The target is a SnoaL-like domain protein.

Target sequence: MGNLEIRTALDRHWEFTGIDIDKSHEIYRDDVIVEFPQSGERISGKKNLYELRKHYPAKLGFKVLRTRGEGTLWVTEYIITYDGRPVNVACIMEFIDEKIAHETLYFGDPFEPPEWRSKWVEKPN

Starting minibinder sequence: SRRERIERLLERLADLRAELRRKGRDSREFRARAIELRYDFLKSPKTEESLAEFEREFAALVAEMERYAR

The two are predicted to dock like this:
């Protein structure tokens, strides 16, 4: 299992996420598990994952920030928008045979920078 | 060599992507096409024929991208 092959498959996945549901789901194993630890939910199987995403009740946008990893463990950070409202996402993917066997998603709402630390931080453009 | 030419094409594509990003110009279609070409090539047998086809198609894509970037 090569890092180049997995990276190329991930680049393709993110390129078509939100654009071509068939192409963006080719990377998943049929028996994939997708977990949402914050809600305590899991999706068992690619069929259920596909149907959930096909019927999502909001207009979704995706902006990938970076994808990092090697071997079987890869992490993508991205911004998802729900009808324009942005949420930060950490997406943890574990591979078997160049397909995703397990995906874990953490969602983070943006918050106002607190003033008490303003002199030590900057806001990148 | 063909491998050297392919390596230069990949480097050229990376440079063009960086240039378009700095200029704020949309290159999503070119990126998607490049990704599909690389994906299909990685799944194919590595023969002189498949290498030649990849070089030809990728060079054509880079040339289109160069014209767009002007």
């Amino acid at each position: 299992m090569g890092n180049l092959e997995i990276r190329t498959a991930l680049d393709r996945h993110w390129e078509f996420t939100g654009i071509d549901i068939d192409k963006s789901h080719e990377i998943y194993r049929d028996d994939v598990i997708v977990e949402f630890p914050q809600s305590g939910e899991r999706i068992s199987g690619k069929k259920n994952l596909y149907e959930l995403r096909k019927h999502y009740p909001a207009k979704l946008g995706f902006k990938v920030l970076r994808t990092r990893g090697e071997g079987t463990l890869w992490v993508t950070e991205y911004i998802i928008t729900y009808d324009g409202r942005p949420v930060n996402v950490a997406c943890i993917m574990e591979f078997i045979d160049e397909k995703i066997a397990h995906e874990t998603l953490y969602f983070g709402d943006p918050f106002e920078p607190p003033e008490w630390r303003s002199k030590w931080v900057e806001k990148p453009n | 060599s063909r491998r050297e030419r392919i390596e230069r094409l990949l480097e050229r594509l990376a440079d063009l992507r960086a240039e378009l990003r700095r200029k704020g110009r949309d290159s999503r279609e070119f990126r998607a096409r490049a990704i599909e070409l690389r994906y299909d090539f990685l799944k194919s047998p590595k023969t002189e024929e498949s290498l030649a086809e990849f070089e030809r198609e990728f060079a054509a894509l880079v040339a289109e991208m160069e014209r767009y970037a002007r």

All structures and binding effects here are computed predictions, so experiments might show something different.

## Mutant 1

The starting design is the first baseline, and its Met65, in helix 3, has no lasting contact with the target. Methionine 65 to histidine: keep or toss?

Either, as predicted binding is about the same, and the baseline stands. His65 also makes no steady contact, which probably explains the tie, although binder Arg38 now packs against and hydrogen-bonds to target Thr8.

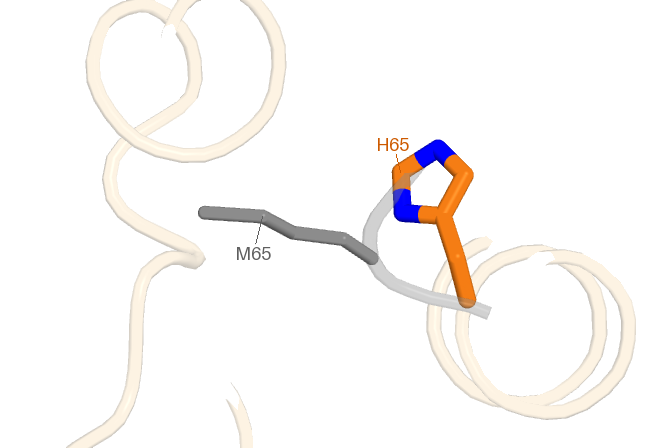
Methionine 65 (gray) to histidine (orange), with no target residue (blue in other close-ups) near enough to draw. Throughout, dashed lines are the polar contacts of just the one model drawn; the text follows the consensus of the predictions, so the two can differ.

## Mutant 2

Binder Glu29, in helix 2, does not engage the target. What is the net effect of glutamate 29 to proline?

Essentially none is predicted. Pro29 also stays off the target. Proline often disrupts helices, but may be tolerated this early in one.

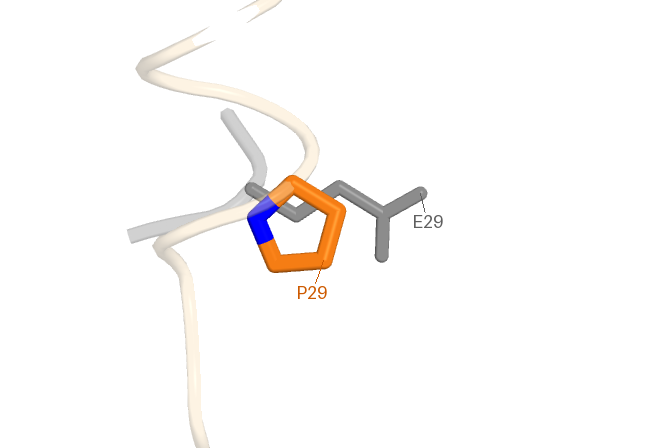
Glutamate 29 to proline, with no target residue close enough to show.

## Mutant 3

Binder Ile35, in helix 2, rests against target Asp11, Arg12 and Glu15. What happens to binding with isoleucine 35 to phenylalanine?

It is predicted to fall sharply, and the mutant cannot be placed reliably. The carbon stretches of these charged target side chains probably suit a compact group better than a rigid ring.

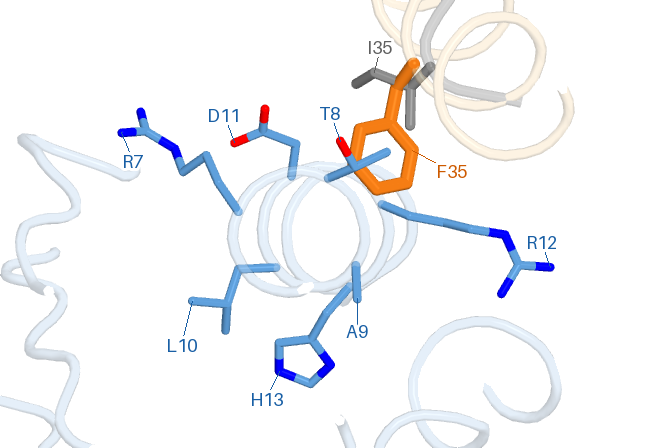
Isoleucine 35 to phenylalanine, overlaid on the baseline's pose near target Thr8, Asp11 and Arg12.

## Mutant 4

In binder helix 2, Arg31 forms a salt bridge with target Glu15, Ala32 touches that same glutamate, and Lys43 pairs with target Glu98. Is binding better after arginine 31 to lysine, alanine 32 to tyrosine and lysine 43 to arginine?

No, it is predicted to be worse, with an uncertain pose. Charges are preserved, so side-chain shape or bulk may be responsible, but no single substitution can be blamed.

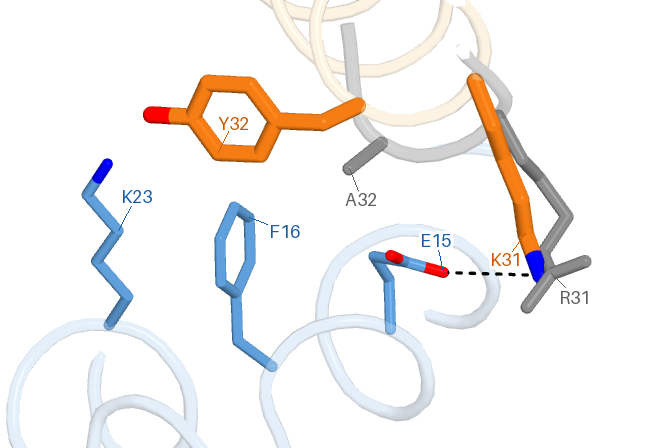
Alanine 32 to tyrosine and arginine 31 to lysine, near target Glu15, Phe16 and Lys23.

## Mutant 5

Binder Ile35 lies on target Asp11, Arg12 and Glu15, binder Leu42 on Leu4 and Thr8, and binder Lys43 pairs with Glu98. Do isoleucine 35 to leucine, leucine 42 to isoleucine and lysine 43 to aspartate reduce affinity?

Yes, predicted affinity drops greatly, and no dependable pose emerges. Altered branching could spoil the packing, and aspartate could repel target Glu98, but these effects cannot be separated.

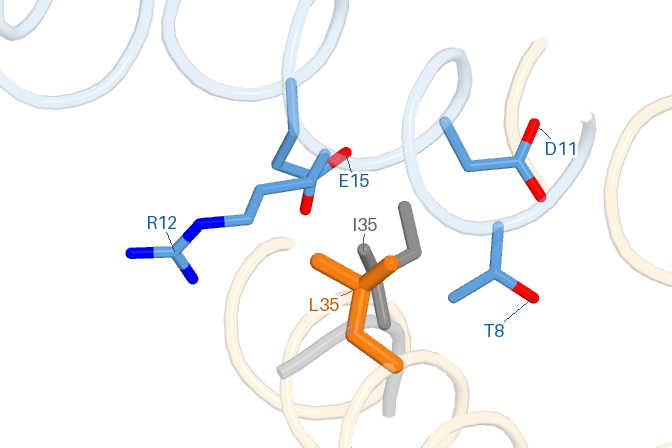
Isoleucine 35 to leucine, with target Thr8, Asp11, Arg12 and Glu15.

## Mutant 6

Binder Arg28, in helix 2, only grazes target Glu15. Does arginine 28 to tyrosine give the target a stronger partner?

No, a weaker one is predicted, with its placement unclear. Arginine may attract the glutamate even without close contact, which neutral tyrosine would not.

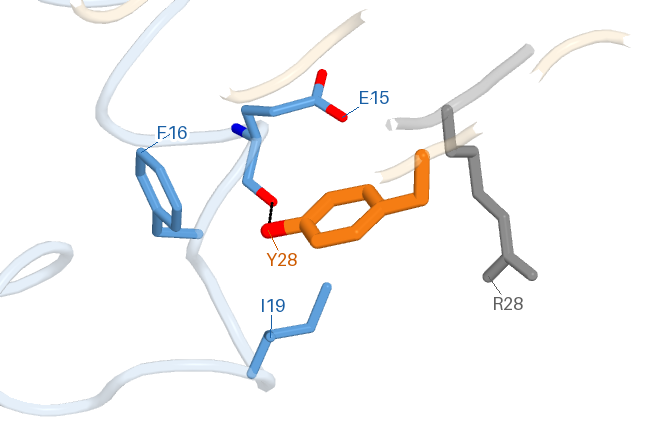
Arginine 28 to tyrosine, near target Glu15, Phe16 and Ile19.

## Mutant 7

Binder Ile35 covers target Asp11, Arg12 and Glu15. Isoleucine 35 to valine: keep or toss?

Either, since modelled binding hardly changes, and isoleucine stays. Val35 reaches the same target residues. Both side chains are compact and branch at the beta carbon, suggesting that this shape matters more than isoleucine's extra carbon.

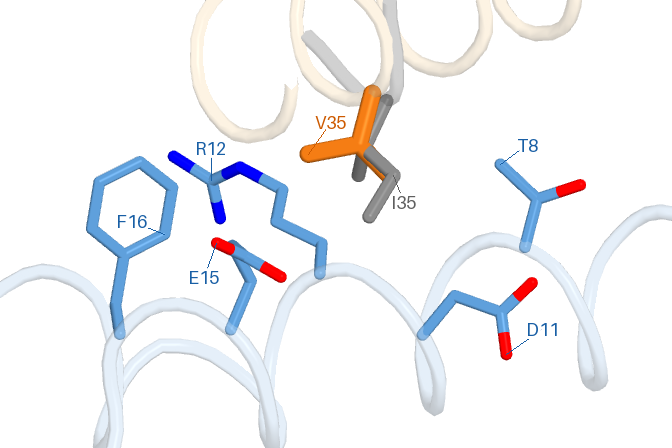
Isoleucine 35 to valine, against target Asp11, Arg12 and Glu15.

## Mutant 8

Binder Glu36, in helix 2, forms salt bridges with target Arg12 and Lys23 and leans on Phe16. What is the net effect of glutamate 36 to arginine?

No net effect is predicted, and glutamate stays. Arg36 has no steady contact and the binder adopts a different pose, so the tie may reflect an alternative fit that offsets the lost bridges.

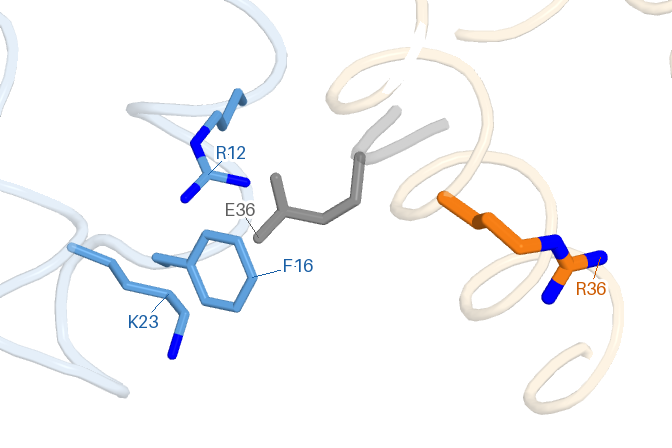
Glutamate 36 to arginine, with target Arg12, Phe16 and Lys23.

## Mutant 9

Binder Ala32 sits against target Glu15. What happens to binding with alanine 32 to valine?

It is expected to go down, and the pose becomes uncertain. No contacts are available to explain this, though the larger side chain may fit poorly as this baseline sits on the target.

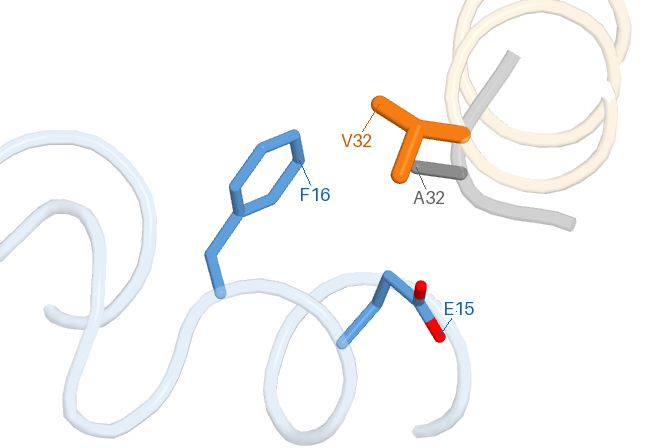
Alanine 32 to valine, beside target Glu15 and Phe16.

## Mutant 10

Binder Glu36 pairs with target Arg12 and Lys23 and touches Phe16. Is binding better after glutamate 36 to isoleucine, or not?

It is predicted to be worse, without a well-defined pose. Isoleucine cannot form salt bridges, and apparently nothing compensates here.

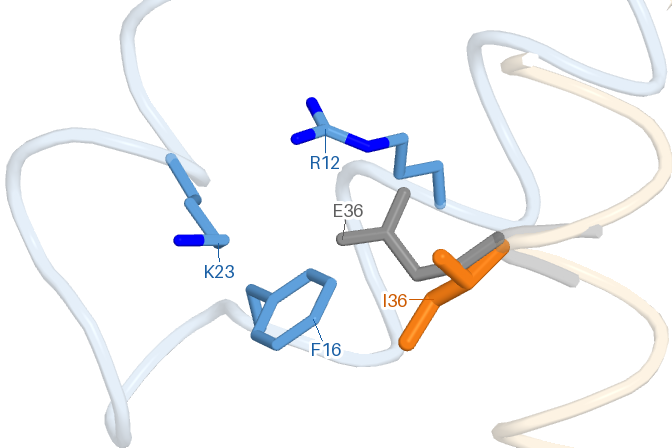
Glutamate 36 to isoleucine, near target Arg12, Phe16 and Lys23.

## Mutant 11

In binder helix 2, Arg38 brushes target Leu4 and Thr8, Leu42 packs against both, and Asp40 has no steady partner. Do arginine 38 to glycine, aspartate 40 to glycine and leucine 42 to phenylalanine reduce affinity?

No, they raise predicted affinity, and all three enter the baseline. Phe42 spans target Leu4, Glu5 and Thr8, while Gly38 skims Thr8 and Gly40 stays clear. In binder helix 1, Glu7 now meets target Leu4, and Arg17 bridges to target Asp11. Binder Ala32 loses target Glu15, and binder Tyr39 loses Thr8 and Ala9. The broader ring and the removal of arginine's bulk may together let the binder settle differently.

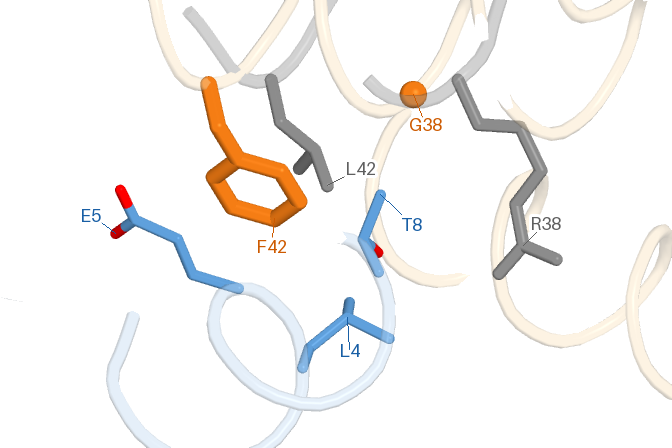
Leucine 42 to phenylalanine and arginine 38 to glycine, with target Leu4, Glu5 and Thr8.

## Mutant 12

Binder Arg17 pairs with target Asp11, binder Ile35 covers Asp11, Arg12 and Glu15, and binder Gly38 skims Thr8. Do arginine 17 to glutamine, isoleucine 35 to tyrosine and glycine 38 to serine make a stronger partner?

No, the computed partner is weaker. Tyr35 and Ser38 retain their predecessors' contacts, but Gln17 loses the salt bridge. Binder Glu7 leaves target Leu4, while binder Tyr39 regains target Ala9. The missing bridge is a plausible cause, though it is not tested alone.

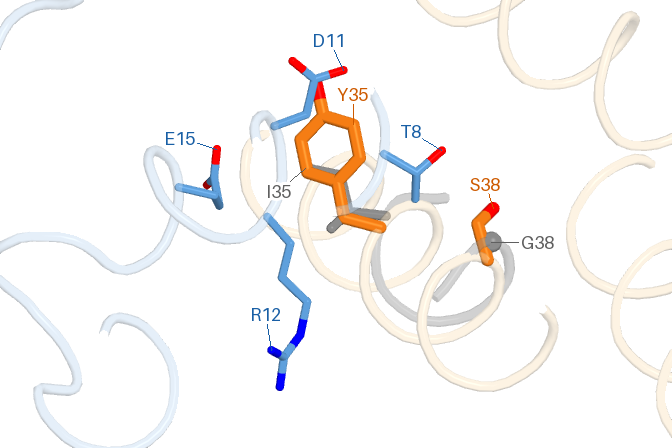
Isoleucine 35 to tyrosine and glycine 38 to serine, near target Thr8, Asp11, Arg12 and Glu15.

## Mutant 13

Binder Phe42 lies across target Leu4, Glu5 and Thr8. Phenylalanine 42 to leucine: keep or toss?

Toss, because predicted binding is far worse and the pose is unreliable. This reversal leaves both glycines in place, so they do not deliver the earlier gain alone. The ring probably supplies packing area that leucine cannot.

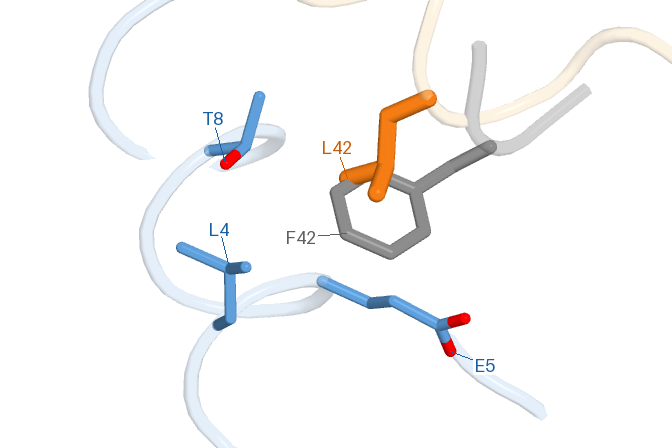
Phenylalanine 42 to leucine, beside target Leu4, Glu5 and Thr8.

## Mutant 14

Binder Ala14, in helix 1, makes no consistent target contact. What is the net effect of alanine 14 to isoleucine?

A net gain is predicted, and Ile14 joins the baseline. It packs against target Arg7, probably filling space that alanine leaves empty. Binder Glu11 also reaches target Leu4, and binder Arg21 hydrogen-bonds to the backbone of target Val64. These gains seem to outweigh bringing binder Arg17 near the similarly charged target Arg7.

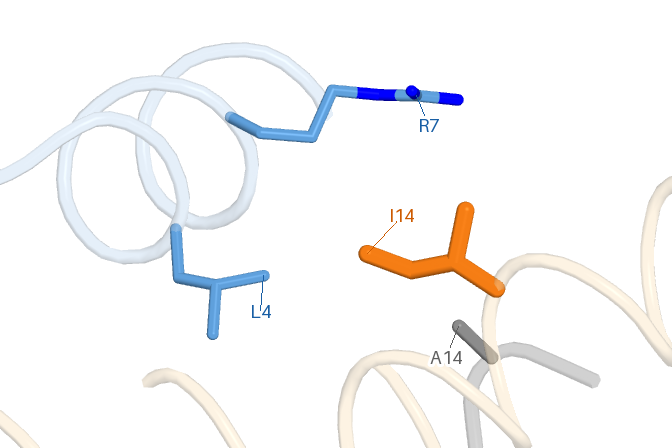
Alanine 14 to isoleucine, with target Leu4 and Arg7.

## Mutant 15

In the present baseline, binder Ala32 has no steady hold on the target. What happens to binding with alanine 32 to valine now?

It is predicted to go up, and Val32 is carried forward. Valine reaches target Glu15, binder Glu36 gains a salt bridge to target Lys23, and binder Tyr39 hydrogen-bonds to target Glu26. The same substitution hurts in mutant 9, so the intervening changes have probably opened a gap that valine can fill.

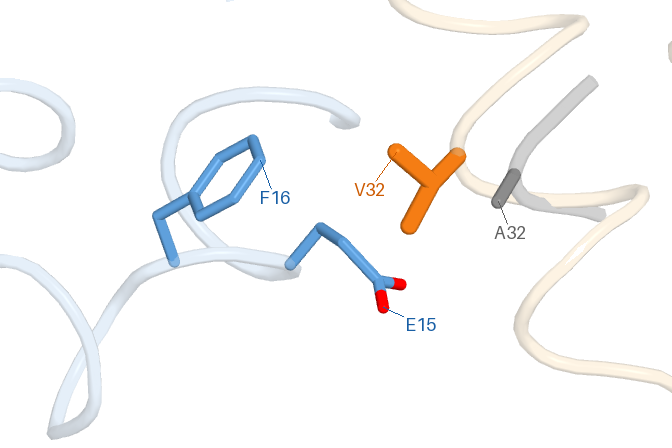
Alanine 32 to valine, near target Glu15 and Phe16.

## Mutant 16

Binder Glu11 touches target Leu4, binder Val32 meets Glu15, and binder Ile35 covers Asp11, Arg12 and Glu15. Is binding better after glutamate 11 to aspartate, valine 32 to proline and isoleucine 35 to methionine?

No, it is predicted to be much worse, with no trustworthy pose. Proline may distort helix 2 here, and flexible methionine lacks beta branching, but their individual effects are unknown.

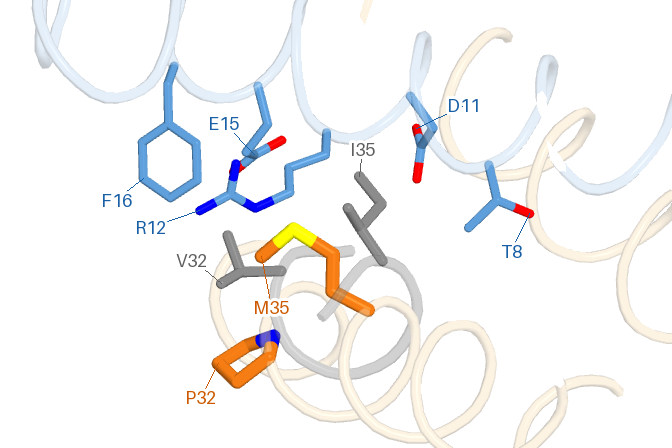
Isoleucine 35 to methionine and valine 32 to proline, with target Asp11, Arg12, Glu15 and Phe16.

## Mutant 17

Binder Glu36 bridges to target Arg12 and Lys23 and rests on Phe16. Does glutamate 36 to arginine reduce this baseline's affinity?

Yes, predicted affinity falls. Arg36 finds no stable partner, binder Arg28 loses a salt bridge to target Glu15, and binder Tyr39 loses its hydrogen bond to target Glu26. A positive charge probably suits this basic patch poorly, a cost that the changed pose may hide in mutant 8.

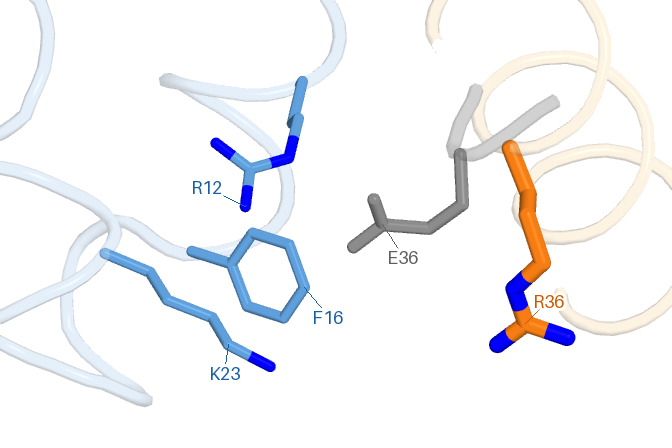
Glutamate 36 to arginine, beside target Arg12, Phe16 and Lys23.

## Mutant 18

Binder Arg21 bonds to the backbone of target Val64, binder Arg31 pairs with Glu15, and binder Phe42 covers Leu4, Glu5 and Thr8. Do arginine 21 to methionine, arginine 31 to threonine and phenylalanine 42 to glutamine make a stronger partner?

No, a far weaker one is predicted, and its position is unresolved. Losing the ring could explain this, as in mutant 13, but removing the arginines' polar contacts may also contribute.

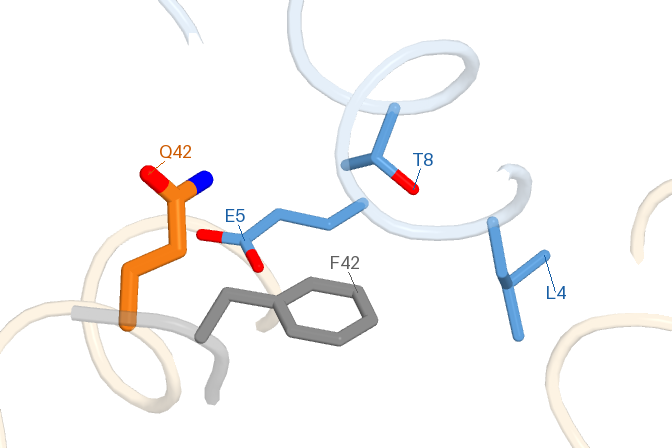
Phenylalanine 42 to glutamine, overlaid on the baseline's pose near target Leu4, Glu5 and Thr8.

## Mutant 19

Binder Glu7 and Glu11 touch target Leu4, while binder Glu36 engages target Arg12, Lys23 and Phe16. Glutamate 7 to valine, glutamate 11 to aspartate and glutamate 36 to methionine: keep or toss?

Toss, as modelled binding worsens greatly. Binder Val7 and Asp11 still touch target Leu4, but Met36 only skims target Arg12 and Phe16, and binder Tyr39 loses its bond to target Glu26. The lost salt bridges are the likeliest cause, although the helix 1 substitutions may share the blame.

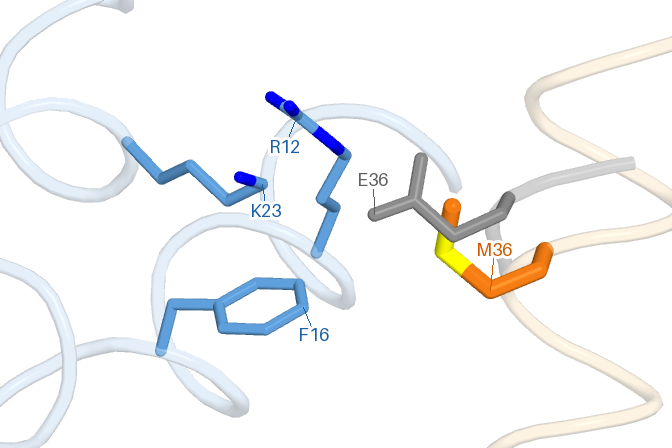
Glutamate 36 to methionine, with target Arg12, Phe16 and Lys23.

## What the target wants

The best design is mutant 15, predicted to bind far better than the start. It carries alanine 14 to isoleucine, alanine 32 to valine, arginine 38 to glycine, aspartate 40 to glycine and leucine 42 to phenylalanine.

Final sequence: SRRERIERLLERLIDLRAELRRKGRDSREFRVRAIELGYGFFKSPKTEESLAEFEREFAALVAEMERYAR

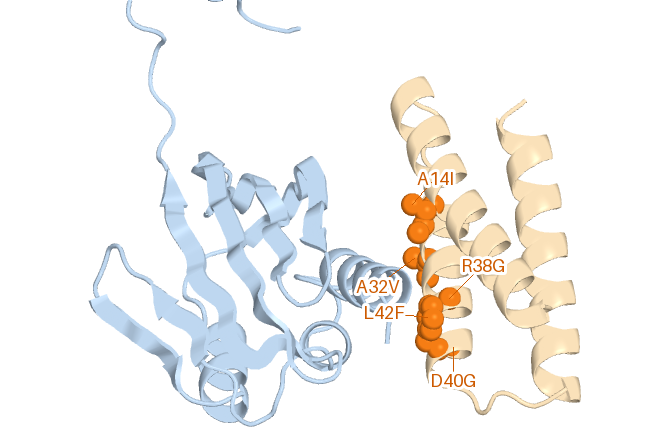
The final complex, with the target pale blue, the binder pale orange and side chains that differ from the start as orange spheres.

The predictions favor a binder whose first two helices lay nonpolar side chains along the target helix running from Leu4 to Phe16. They prefer phenylalanine at binder position 42 over target Leu4, Glu5 and Thr8, a compact beta-branched residue at 35 over Asp11, Arg12 and Glu15, and isoleucine at 14 against Arg7. Valine at 32 helps with the other retained substitutions present, but hurts in the starting design.

Around this core, the predictions favor complementary charges: glutamate at binder position 36 for target Arg12 and Lys23, arginine at 17 for Asp11, and arginines at 28 and 31 for Glu15. Binder Arg21 and Tyr39 add hydrogen bonds, and binder Glu7, Leu10 and Glu11 gather around target Leu4. Of these surrounding positions, only 28 and 36 are tested singly.

The predictions argue against a bulky ring at binder position 35, giving up the ring at 42, a nonpolar or positive residue at 36, and trading away the arginines that face the target's acidic side chains.